# Editing an antibody Fv against colicin D

The target is colicin D from Auraticoccus monumenti: MVTSPHQVQKKFKHAGDFGIPGNYNKAKGEQYDRVLHDHVNAPTTTPIDGTYHREPVIHHLDTSTGLNVVTKPDGRFVTAWKFNSDQLRNVTTHGGL

The starting Fv, with its heavy chain (HC) and light chain (LC) each numbered sequentially: VH: EVQLQQSGAELVRPGASVKLSCTGSGFTFSSYFMHWVKQRPEQGLEWIGRIYLGDGTAKYDPKFQGKATMTADTSSNTAYLQLSSLTSEDTAVYYCARPRIMAFEYWGQGTTLTVSS VL: DIVMTQSQKFMSTSVGDRVSVTCKASQNILYLVAWYQQKPGQSPKALIYSADIRASGVPDRFTGSGSGTDFTLTISNVQSEDLAEYFCQQTFTGPSTFGAGTKLELK

Backbone model:
């Protein structure tokens, strides 16, 4: 997975789902970047070919927690958040939200 | 249409290594994961691991760490499974499989490996 | 590792019958089970994923059900071509694991 500081800051609004509470700062951005990489590399994470906003992506989903990280097929980080039960069901059924 | 073509049967001696191949067609090879599955009559199906075909990043079942090495070559649309230090326990059929959503929808035909002295 | 138990190794049936193959997980796996059919000399074929979603091209006489730990593959109106071995797979967490299989035989 490839991240940029700009994309991590832009998508920081869901960092609380990953255990990083409060408003963005540079230190929290670096922490979030590490947490996102750890999630994608975790053995409990399942990669699922799917869609996000009608574009092809990979959902890096931990089904036990509902935590998901979205990347482009080339590995670029797009966004991340904790799925609700409908989103979890949809992605595991047809790969979309 | 998606197709996975595997290399032919292998007969090898204990202690040797072998490299099995799986060639994909009908899809953008580098955009998918390839999985490897071992099958023995009495032990059933065992997941070996998965490899991202775009960059070669692999994850293994711990039981196969040190035994199996997965690689990929995007120029030939071919994934490889190398098995080292072969024993009779490695005698099996080996499948490559490409997932779709939450199941392996596409399977190679399997490669029979026989390890015999 | 999550253990997937198929308690029946063999089941006998007749063409036109309804048969159910069961699978039990050693822990709650939500609905995250897949089912495969395998005939002698062939690779496995996906039938069902996420407990009850049919894979592409699978006839509607194959249905899946269950959640939590107990899962069922049901074949209604069994055909002679349905004689095969059936495996469940948990897709809840890595490493993924399979049941030992259930062989469906004609009487």
């Amino acid at each position: 997975m490839v991240t940029s500081p700009h994309q991590v800051q832009k998508k920081f609004k869901h960092a609380g789902d990953f255990g990083i509470p409060g408003n963005y700062n540079k230190a929290k951005g670096e922490q979030y970047d590490r947490v996102l990489h750890d999630h994608v590399n975790a053995p409990t994470t399942t990669p699922i070919d799917g869609t996000y906003h009608r574009e092809p992506v990979i959902h890096h989903l931990d089904t036990s927690t509902g935590l998901n990280v979205v990347t482009k097929p080339d590995g670029r980080f797009v966004t991340a958040w904790k799925f609700n039960s409908d989103q979890l069901r949809n992605v595991t059924t047809h790969g979309g939200l | 249409e998606v197709q996975l073509q595997q290399s032919g049967a292998e007969l090898v001696r204990p202690g040797a290594s072998v490299k099995l191949s799986c060639t994909g067609s009908g899809f953008t090879f580098s955009s998918y994961f390839m999985h490897w599955v071992k099958q023995r009559p009495e032990q059933g199906l065992e997941w070996i691991g998965r490899i991202y075909l775009g960059d070669g990043t692999a994850k293994y079942d711990p039981k196969f760490q040190g035994k199996a090495t997965m690689t990929a070559d995007t120029s030939s649309n071919t994934a490889y499974l190398q098995l080292s230090s072969l024993t009779s326990e490695d005698t099996a059929v080996y499948y490559c499989a490409r997932p779709r959503i939450m199941a392996f929808e596409y399977w190679g035909q399997g490669t029979t490996l026989t390890v015999s002295s | 590792d999550i253990v997937m138990t198929q308690s029946q190794k063999f089941m006998s049936t007749s063409v036109g019958d309804r048969v159910s193959v069961t699978c039990k997980a050693s822990q709650n796996i939500l609905y995250l089970v897949a089912w495969y059919q395998q005939k002698p000399g062939q690779s496995p074929k996906a039938l069902i994923y996420s407990a009850d979603i049919r894979a592409s091209g699978v006839p509607d006489r194959f249905t899946g059900s269950g959640s939590g730990t107990d899962f069922t593959l049901t074949i209604s109106n069994v055909q002679s071509e349905d004689l095969a071995e059936y495996f469940c797979q948990q897709t809840f967490t890595g490493p993924s694991t399979f049941g030992a299989g259930t062989k469906l035989e004609l009487k």

All structures and binding effects described here are computed, and none has been measured.

## 1. HC R50T

HC R50, in CDR-H2, hydrogen-bonds to the backbone of target T45 and rests against target P47. Replacing it with threonine is expected to help, and this variant becomes the template.

The threonine makes no steady target contact. Nearby, HC K59 trades its hydrogen bond to the target N41 backbone for bonds to the V40 and A42 backbones, and settles against A42. Removing a long, positively charged neighbor may let the lysine find a better position.

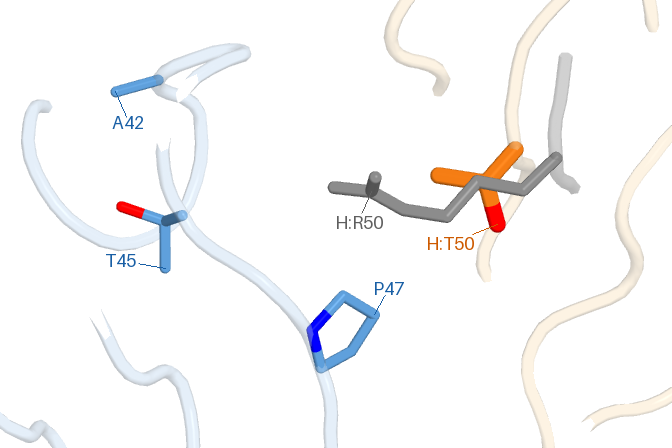
HC R50T with target A42, T45 and P47, showing the old side chain in gray, the new one in orange and target residues in blue. Dashes in these pictures mark polar contacts in a single prediction; only those that persist from model to model count as bonds in the text.

## 2. HC M102L

Leucine replaces HC M102, a CDR-H3 residue that packs against target I48 and T92. The edit is predicted to be harmful, so methionine stays.

Leucine reaches the same residues, but LC Y31 loses its hydrogen bonds to the backbone of target L88 and R89. A branched side chain may fit less easily than flexible methionine, although the local contacts do not show why.

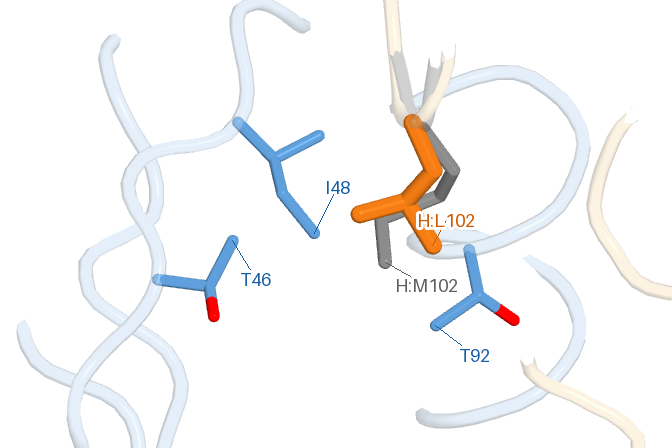
HC M102L beside target T46, I48 and T92.

## 3. LC S50V

In CDR-L2, LC S50 forms a hydrogen bond with the backbone of target T92. A valine here is expected to hurt and is not kept.

Valine touches T92 but cannot replace the bond, and a new contact between HC M102 and target T46 does not compensate. The backbone of this target helix probably favors a small polar partner.

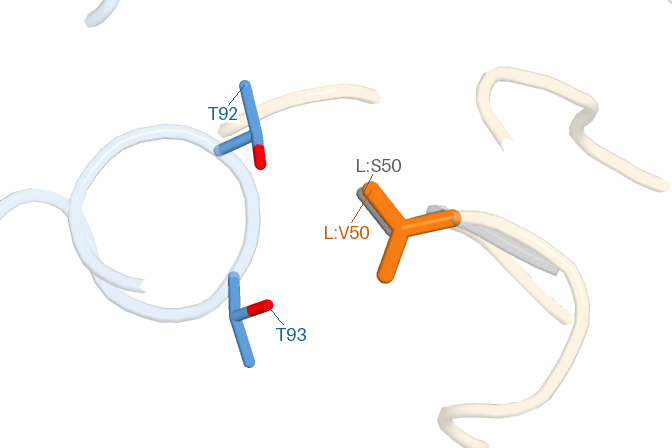
LC S50V with target T92 and T93.

## 4. HC F33Y

This edit adds a hydroxyl to HC F33, the CDR-H1 ring lying across target strand residues P47, I58 and H60. It is predicted to be helpful, and tyrosine enters the template.

The ring keeps its packing and gains a hydrogen bond to H60. Elsewhere, HC Y52 meets target G75, while LC Y31 loses its bond to the target L88 backbone. Tyrosine plausibly suits a nonpolar patch with a polar histidine at its edge.

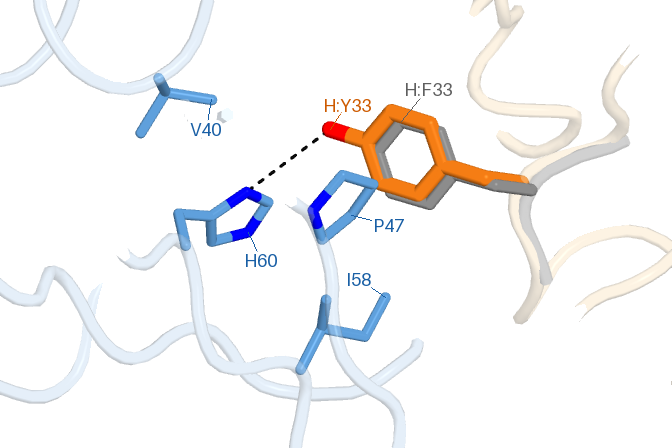
HC F33Y among target V40, P47, I58 and H60.

## 5. HC P99A, LC Y31E and LC G94F

HC P99 in CDR-H3 only grazes target D49, and LC G94 in CDR-L3 scarcely reaches target P43 and T44. LC Y31 in CDR-L1 leans on target R89 and hydrogen-bonds to T92. Together, HC P99A, LC Y31E and LC G94F are expected to help, and all are carried forward.

HC A99 remains marginal. LC E31 lies along R89 and forms a salt bridge with it, while LC F94 covers target P43, T45, T46 and P47. Hydrogen bonds from HC Y33 to target H60 and from HC D55 to the target M1 backbone disappear, as does HC Y52's packing against target G75. The added aromatic surface is an appealing explanation, but this variant cannot separate the edits.

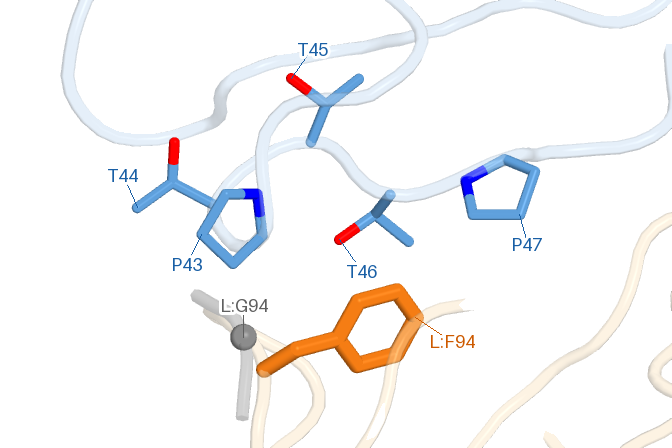
LC G94F alongside target P43, T44, T45, T46 and P47.

## 6. HC Y33F

HC Y33, now touching target P47, I58 and H60 without a hydrogen bond, returns to phenylalanine. The reversal is predicted to be harmful, and the template keeps tyrosine.

Phenylalanine holds P47 and H60 but loses I58, and HC Y52 gives up a bond to the target G75 backbone. Both directions of the swap favor tyrosine, perhaps because the hydroxyl helps position the ring and its neighbors even without a steady bond to H60.

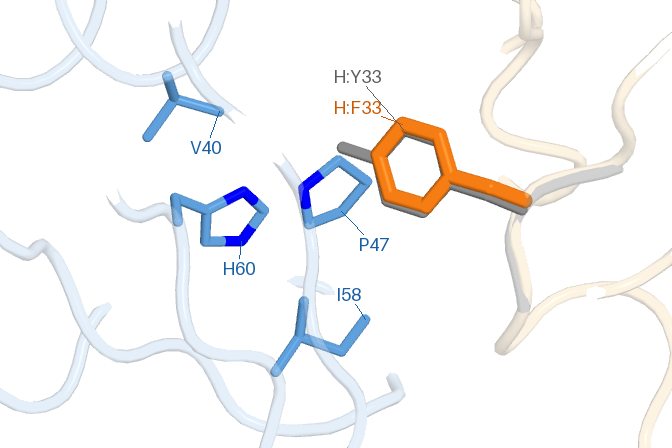
HC Y33F with target V40, P47, I58 and H60.

## 7. LC E31Y

LC E31 packs against target R89 and pairs with its charge. Restoring tyrosine is predicted to be harmless but brings no gain, so glutamate remains.

Tyrosine also lies against R89, and it hydrogen-bonds to target T92 and the L88 backbone. The two sets of interactions appear interchangeable. This suggests that the gain in variant 5 comes from LC G94F, HC P99A or both.

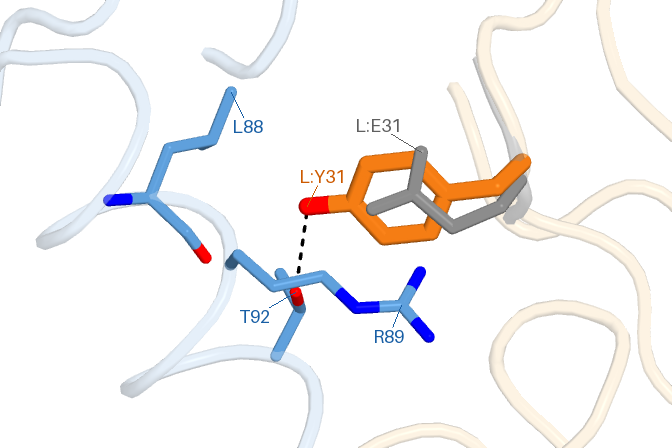
LC E31Y near target L88, R89 and T92.

## 8. LC I53Y

LC I53 in CDR-L2 rests on target T93. Tyrosine in its place is expected neither to help nor to hurt, leaving the template unchanged.

The larger ring still touches only T93, so its extra surface seems to go unused. The salt bridge between LC E31 and target R89 disappears without evident cost, consistent with variant 7.

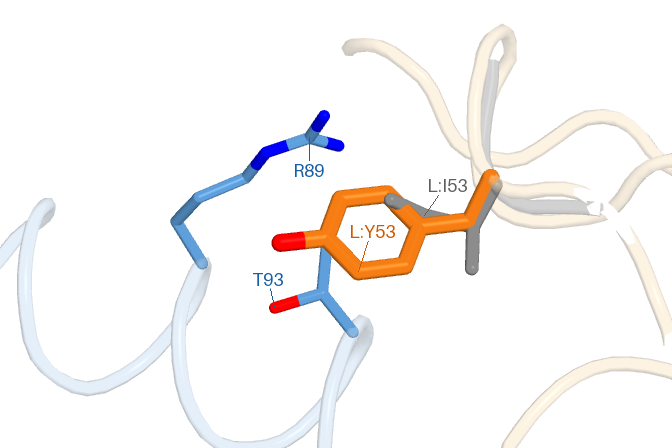
LC I53Y with target R89 and T93.

## 9. LC L32A

LC L32, in CDR-L1, spans target T63 in a loop and T92 in a helix. Trimming it to alanine is expected to hurt, and leucine is retained.

Alanine has no lasting target contact, and CDR-H3 rearranges. HC M102 leaves target I48 and T92 for P47, while HC I101 exchanges target T92 for I48. A bond from HC D55 to the target M1 backbone does not offset this. The leucine probably both fills space against the target and braces the heavy-chain loop.

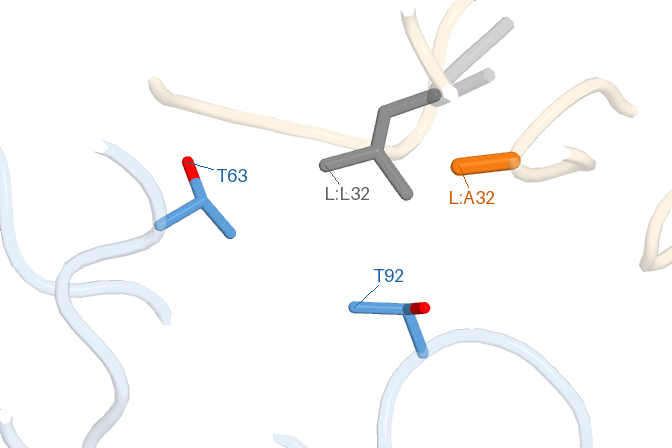
LC L32A beside target T63 and T92.

## 10. LC D52E

This edit lengthens LC D52, a CDR-L2 residue that forms a salt bridge with target R89. The effect is predicted to be neutral, and aspartate stays.

Glutamate preserves the bridge, while LC E31 loses its own to the same arginine. Either acid length seems able to reach R89, and a single acidic partner may be enough.

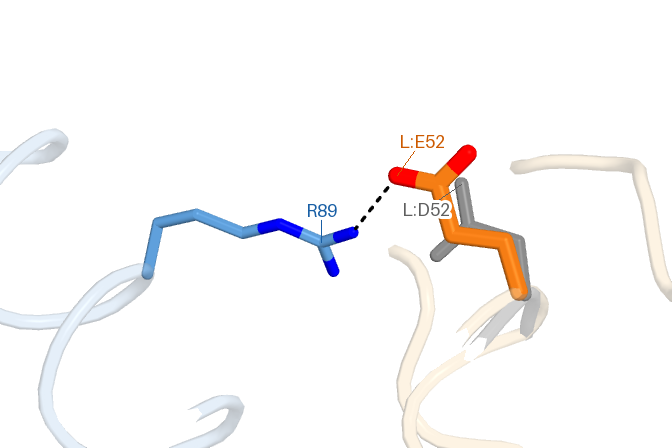
LC D52E with target R89.

## 11. HC S31F

HC S31 in CDR-H1 sits against target P73. Swapping it for phenylalanine is expected to make little difference, and the edit is not adopted.

The ring touches both P73 and its neighbor D74. Laying a nonpolar group against a charged loop residue probably earns little, even though the contact surface grows.

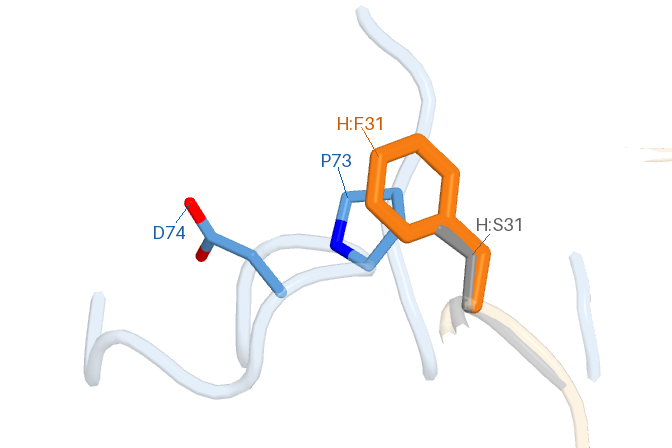
HC S31F next to target P73 and D74.

## 12. HC K59Q

HC K59, in CDR-H2, hydrogen-bonds to the backbone of target V40, A42 and T45 and packs along N41 and A42. Glutamine here is predicted to be very harmful, so lysine stays.

Glutamine only brushes target V40 through P43. LC F94 gains a backbone-to-backbone bond with P43 but loses its packing against T45. The target passes from helix into loop here, and its backbone carbonyls likely cradle the lysine's positive tip in a way a neutral amide cannot reproduce.

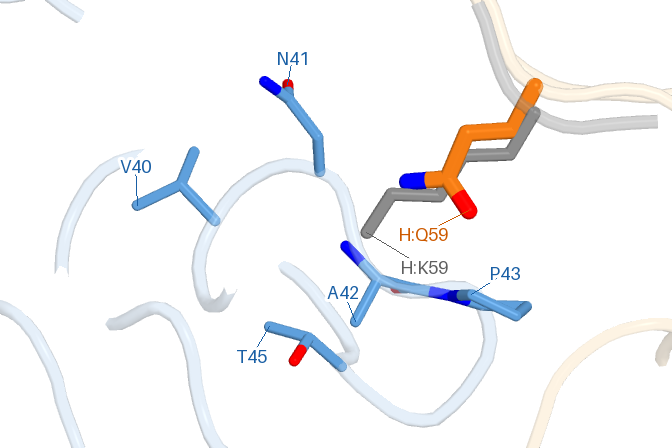
HC K59Q with target V40, N41, A42, P43 and T45.

## 13. HC K59S

Serine now replaces the same lysine, which reaches the backbone of target V40, A42 and T45. This variant is expected to hurt badly and is set aside.

Serine makes just a glancing contact with target P43, and HC Y52 loses its bond to the target G75 backbone. A hydroxyl can donate a hydrogen bond, but this side chain is apparently too short to deliver it.

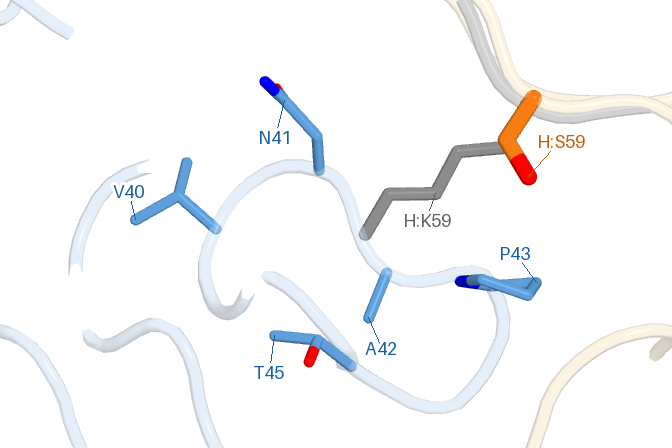
HC K59S near target V40, N41, A42, P43 and T45.

## 14. HC K59W

Besides bonding to the target backbone, HC K59 lays its chain along target N41 and A42. Exchanging it for tryptophan is predicted to be strongly harmful, and the template is unchanged.

Tryptophan covers N41, A42 and P43 and bonds to the N41 backbone, but the lysine's bonds are gone. Target D49 gains packing from HC Y32 and a salt bridge with HC R98, while losing its bond to the HC I101 backbone. Added bulk seems a poor substitute for a well-placed charge.

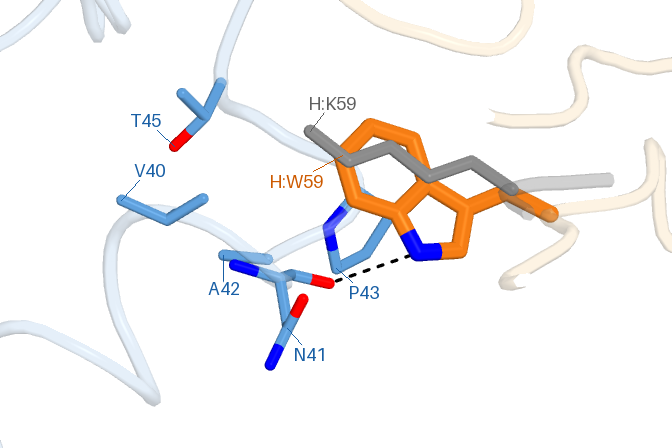
HC K59W beside target V40, N41, A42, P43 and T45.

## 15. LC L32S

LC L32, lying against target T63 and T92, becomes a small polar serine. The edit is expected to hurt and is dropped.

Serine hardly reaches T92. As with alanine, HC M102 loses target I48 and T92, and HC I101 shifts from T92 to I48. New bonds to the target backbone, from HC D55 to M1 and from LC S50 to T93, do not rescue it. The shared pattern points to lost leucine bulk as the likely cause.

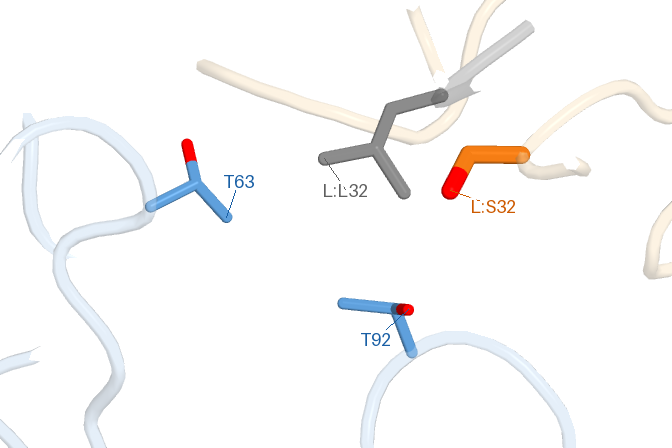
LC L32S with target T63 and T92.

## 16. HC I101K

HC I101 in CDR-H3 packs against target T92, T93 and H94, and its backbone hydrogen-bonds to target D49. Lysine at this position is predicted to be harmful, so isoleucine remains.

Lysine touches H94 and bonds to its backbone but gives up the other contacts. LC Y49, a framework residue, loses its packing and hydrogen bond at target T93, and LC E31 loses its bridge to target R89. This helix face probably prefers a compact nonpolar side chain.

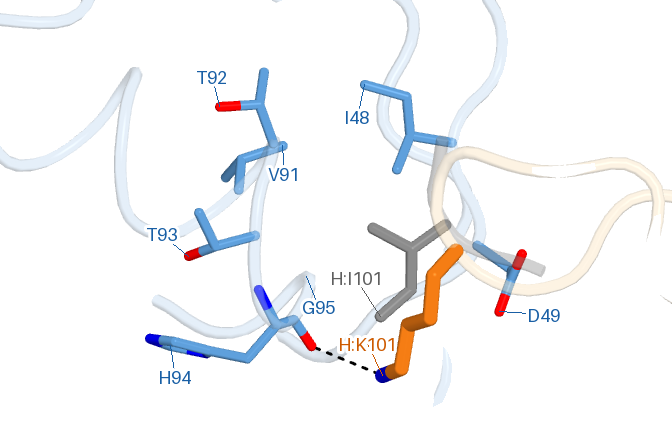
HC I101K among target I48, D49 and V91 through G95.

## 17. HC K59N

Asparagine takes the place of HC K59, the partner of the target backbone at V40, A42 and T45. It is expected to hurt severely, and lysine is kept.

Asparagine merely skims target N41, A42 and P43. With both amides, serine and tryptophan all faring poorly, the site most likely depends on lysine's combination of reach and positive charge.

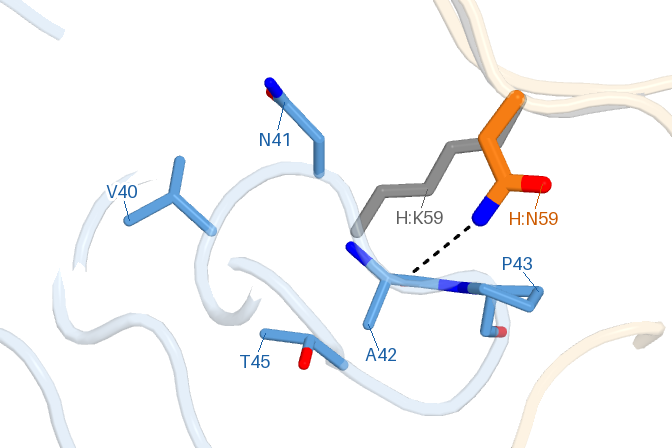
HC K59N with target V40, N41, A42, P43 and T45.

## The final design

The best design is variant 5, which carries HC R50T, HC F33Y, HC P99A, LC Y31E and LC G94F. It is predicted to be far better than the starting Fv, and its interface is modelled with confidence.

Its sequence: VH: EVQLQQSGAELVRPGASVKLSCTGSGFTFSSYYMHWVKQRPEQGLEWIGTIYLGDGTAKYDPKFQGKATMTADTSSNTAYLQLSSLTSEDTAVYYCARARIMAFEYWGQGTTLTVSS VL: DIVMTQSQKFMSTSVGDRVSVTCKASQNILELVAWYQQKPGQSPKALIYSADIRASGVPDRFTGSGSGTDFTLTISNVQSEDLAEYFCQQTFTFPSTFGAGTKLELK

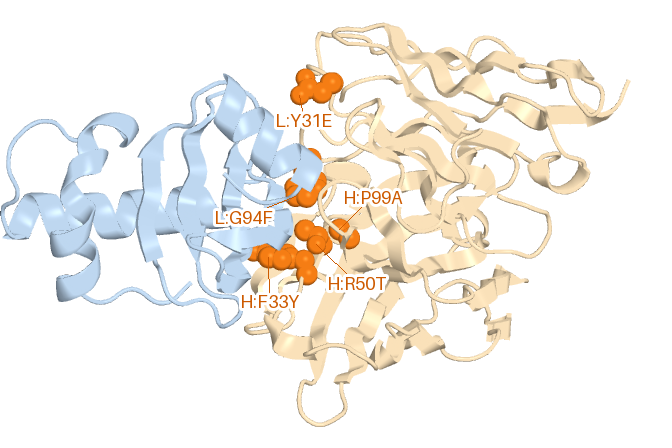
The whole final complex, with the target in pale blue, the binder in pale orange and side chains that differ from the start as orange spheres.

## What this target wants from a binder

Above all, the predictions favor lysine at HC 59, reaching the backbone of target V40, A42 and T45. Nearby, they prefer threonine to arginine at HC 50, and tyrosine to phenylalanine at HC 33 over target P47, I58 and H60. Phenylalanine at LC 94 covers the adjoining loop and strand, though its benefit is not separated from that of HC P99A.

Around target T92, the predictions favor nonpolar packing from HC I101, HC M102 and LC L32, with LC S50 and LC Y49 bonding to the helix backbone. Target R89 pairs with either acid at LC 52, while LC 31 accepts glutamate or tyrosine. Aromatic rings at HC 31 and LC 53 are tolerated without predicted gain.

The edits to avoid, according to the predictions, are replacing HC K59, shrinking LC L32, putting lysine at HC 101, swapping HC M102 for leucine, and giving up the hydroxyl of HC Y33 or LC S50.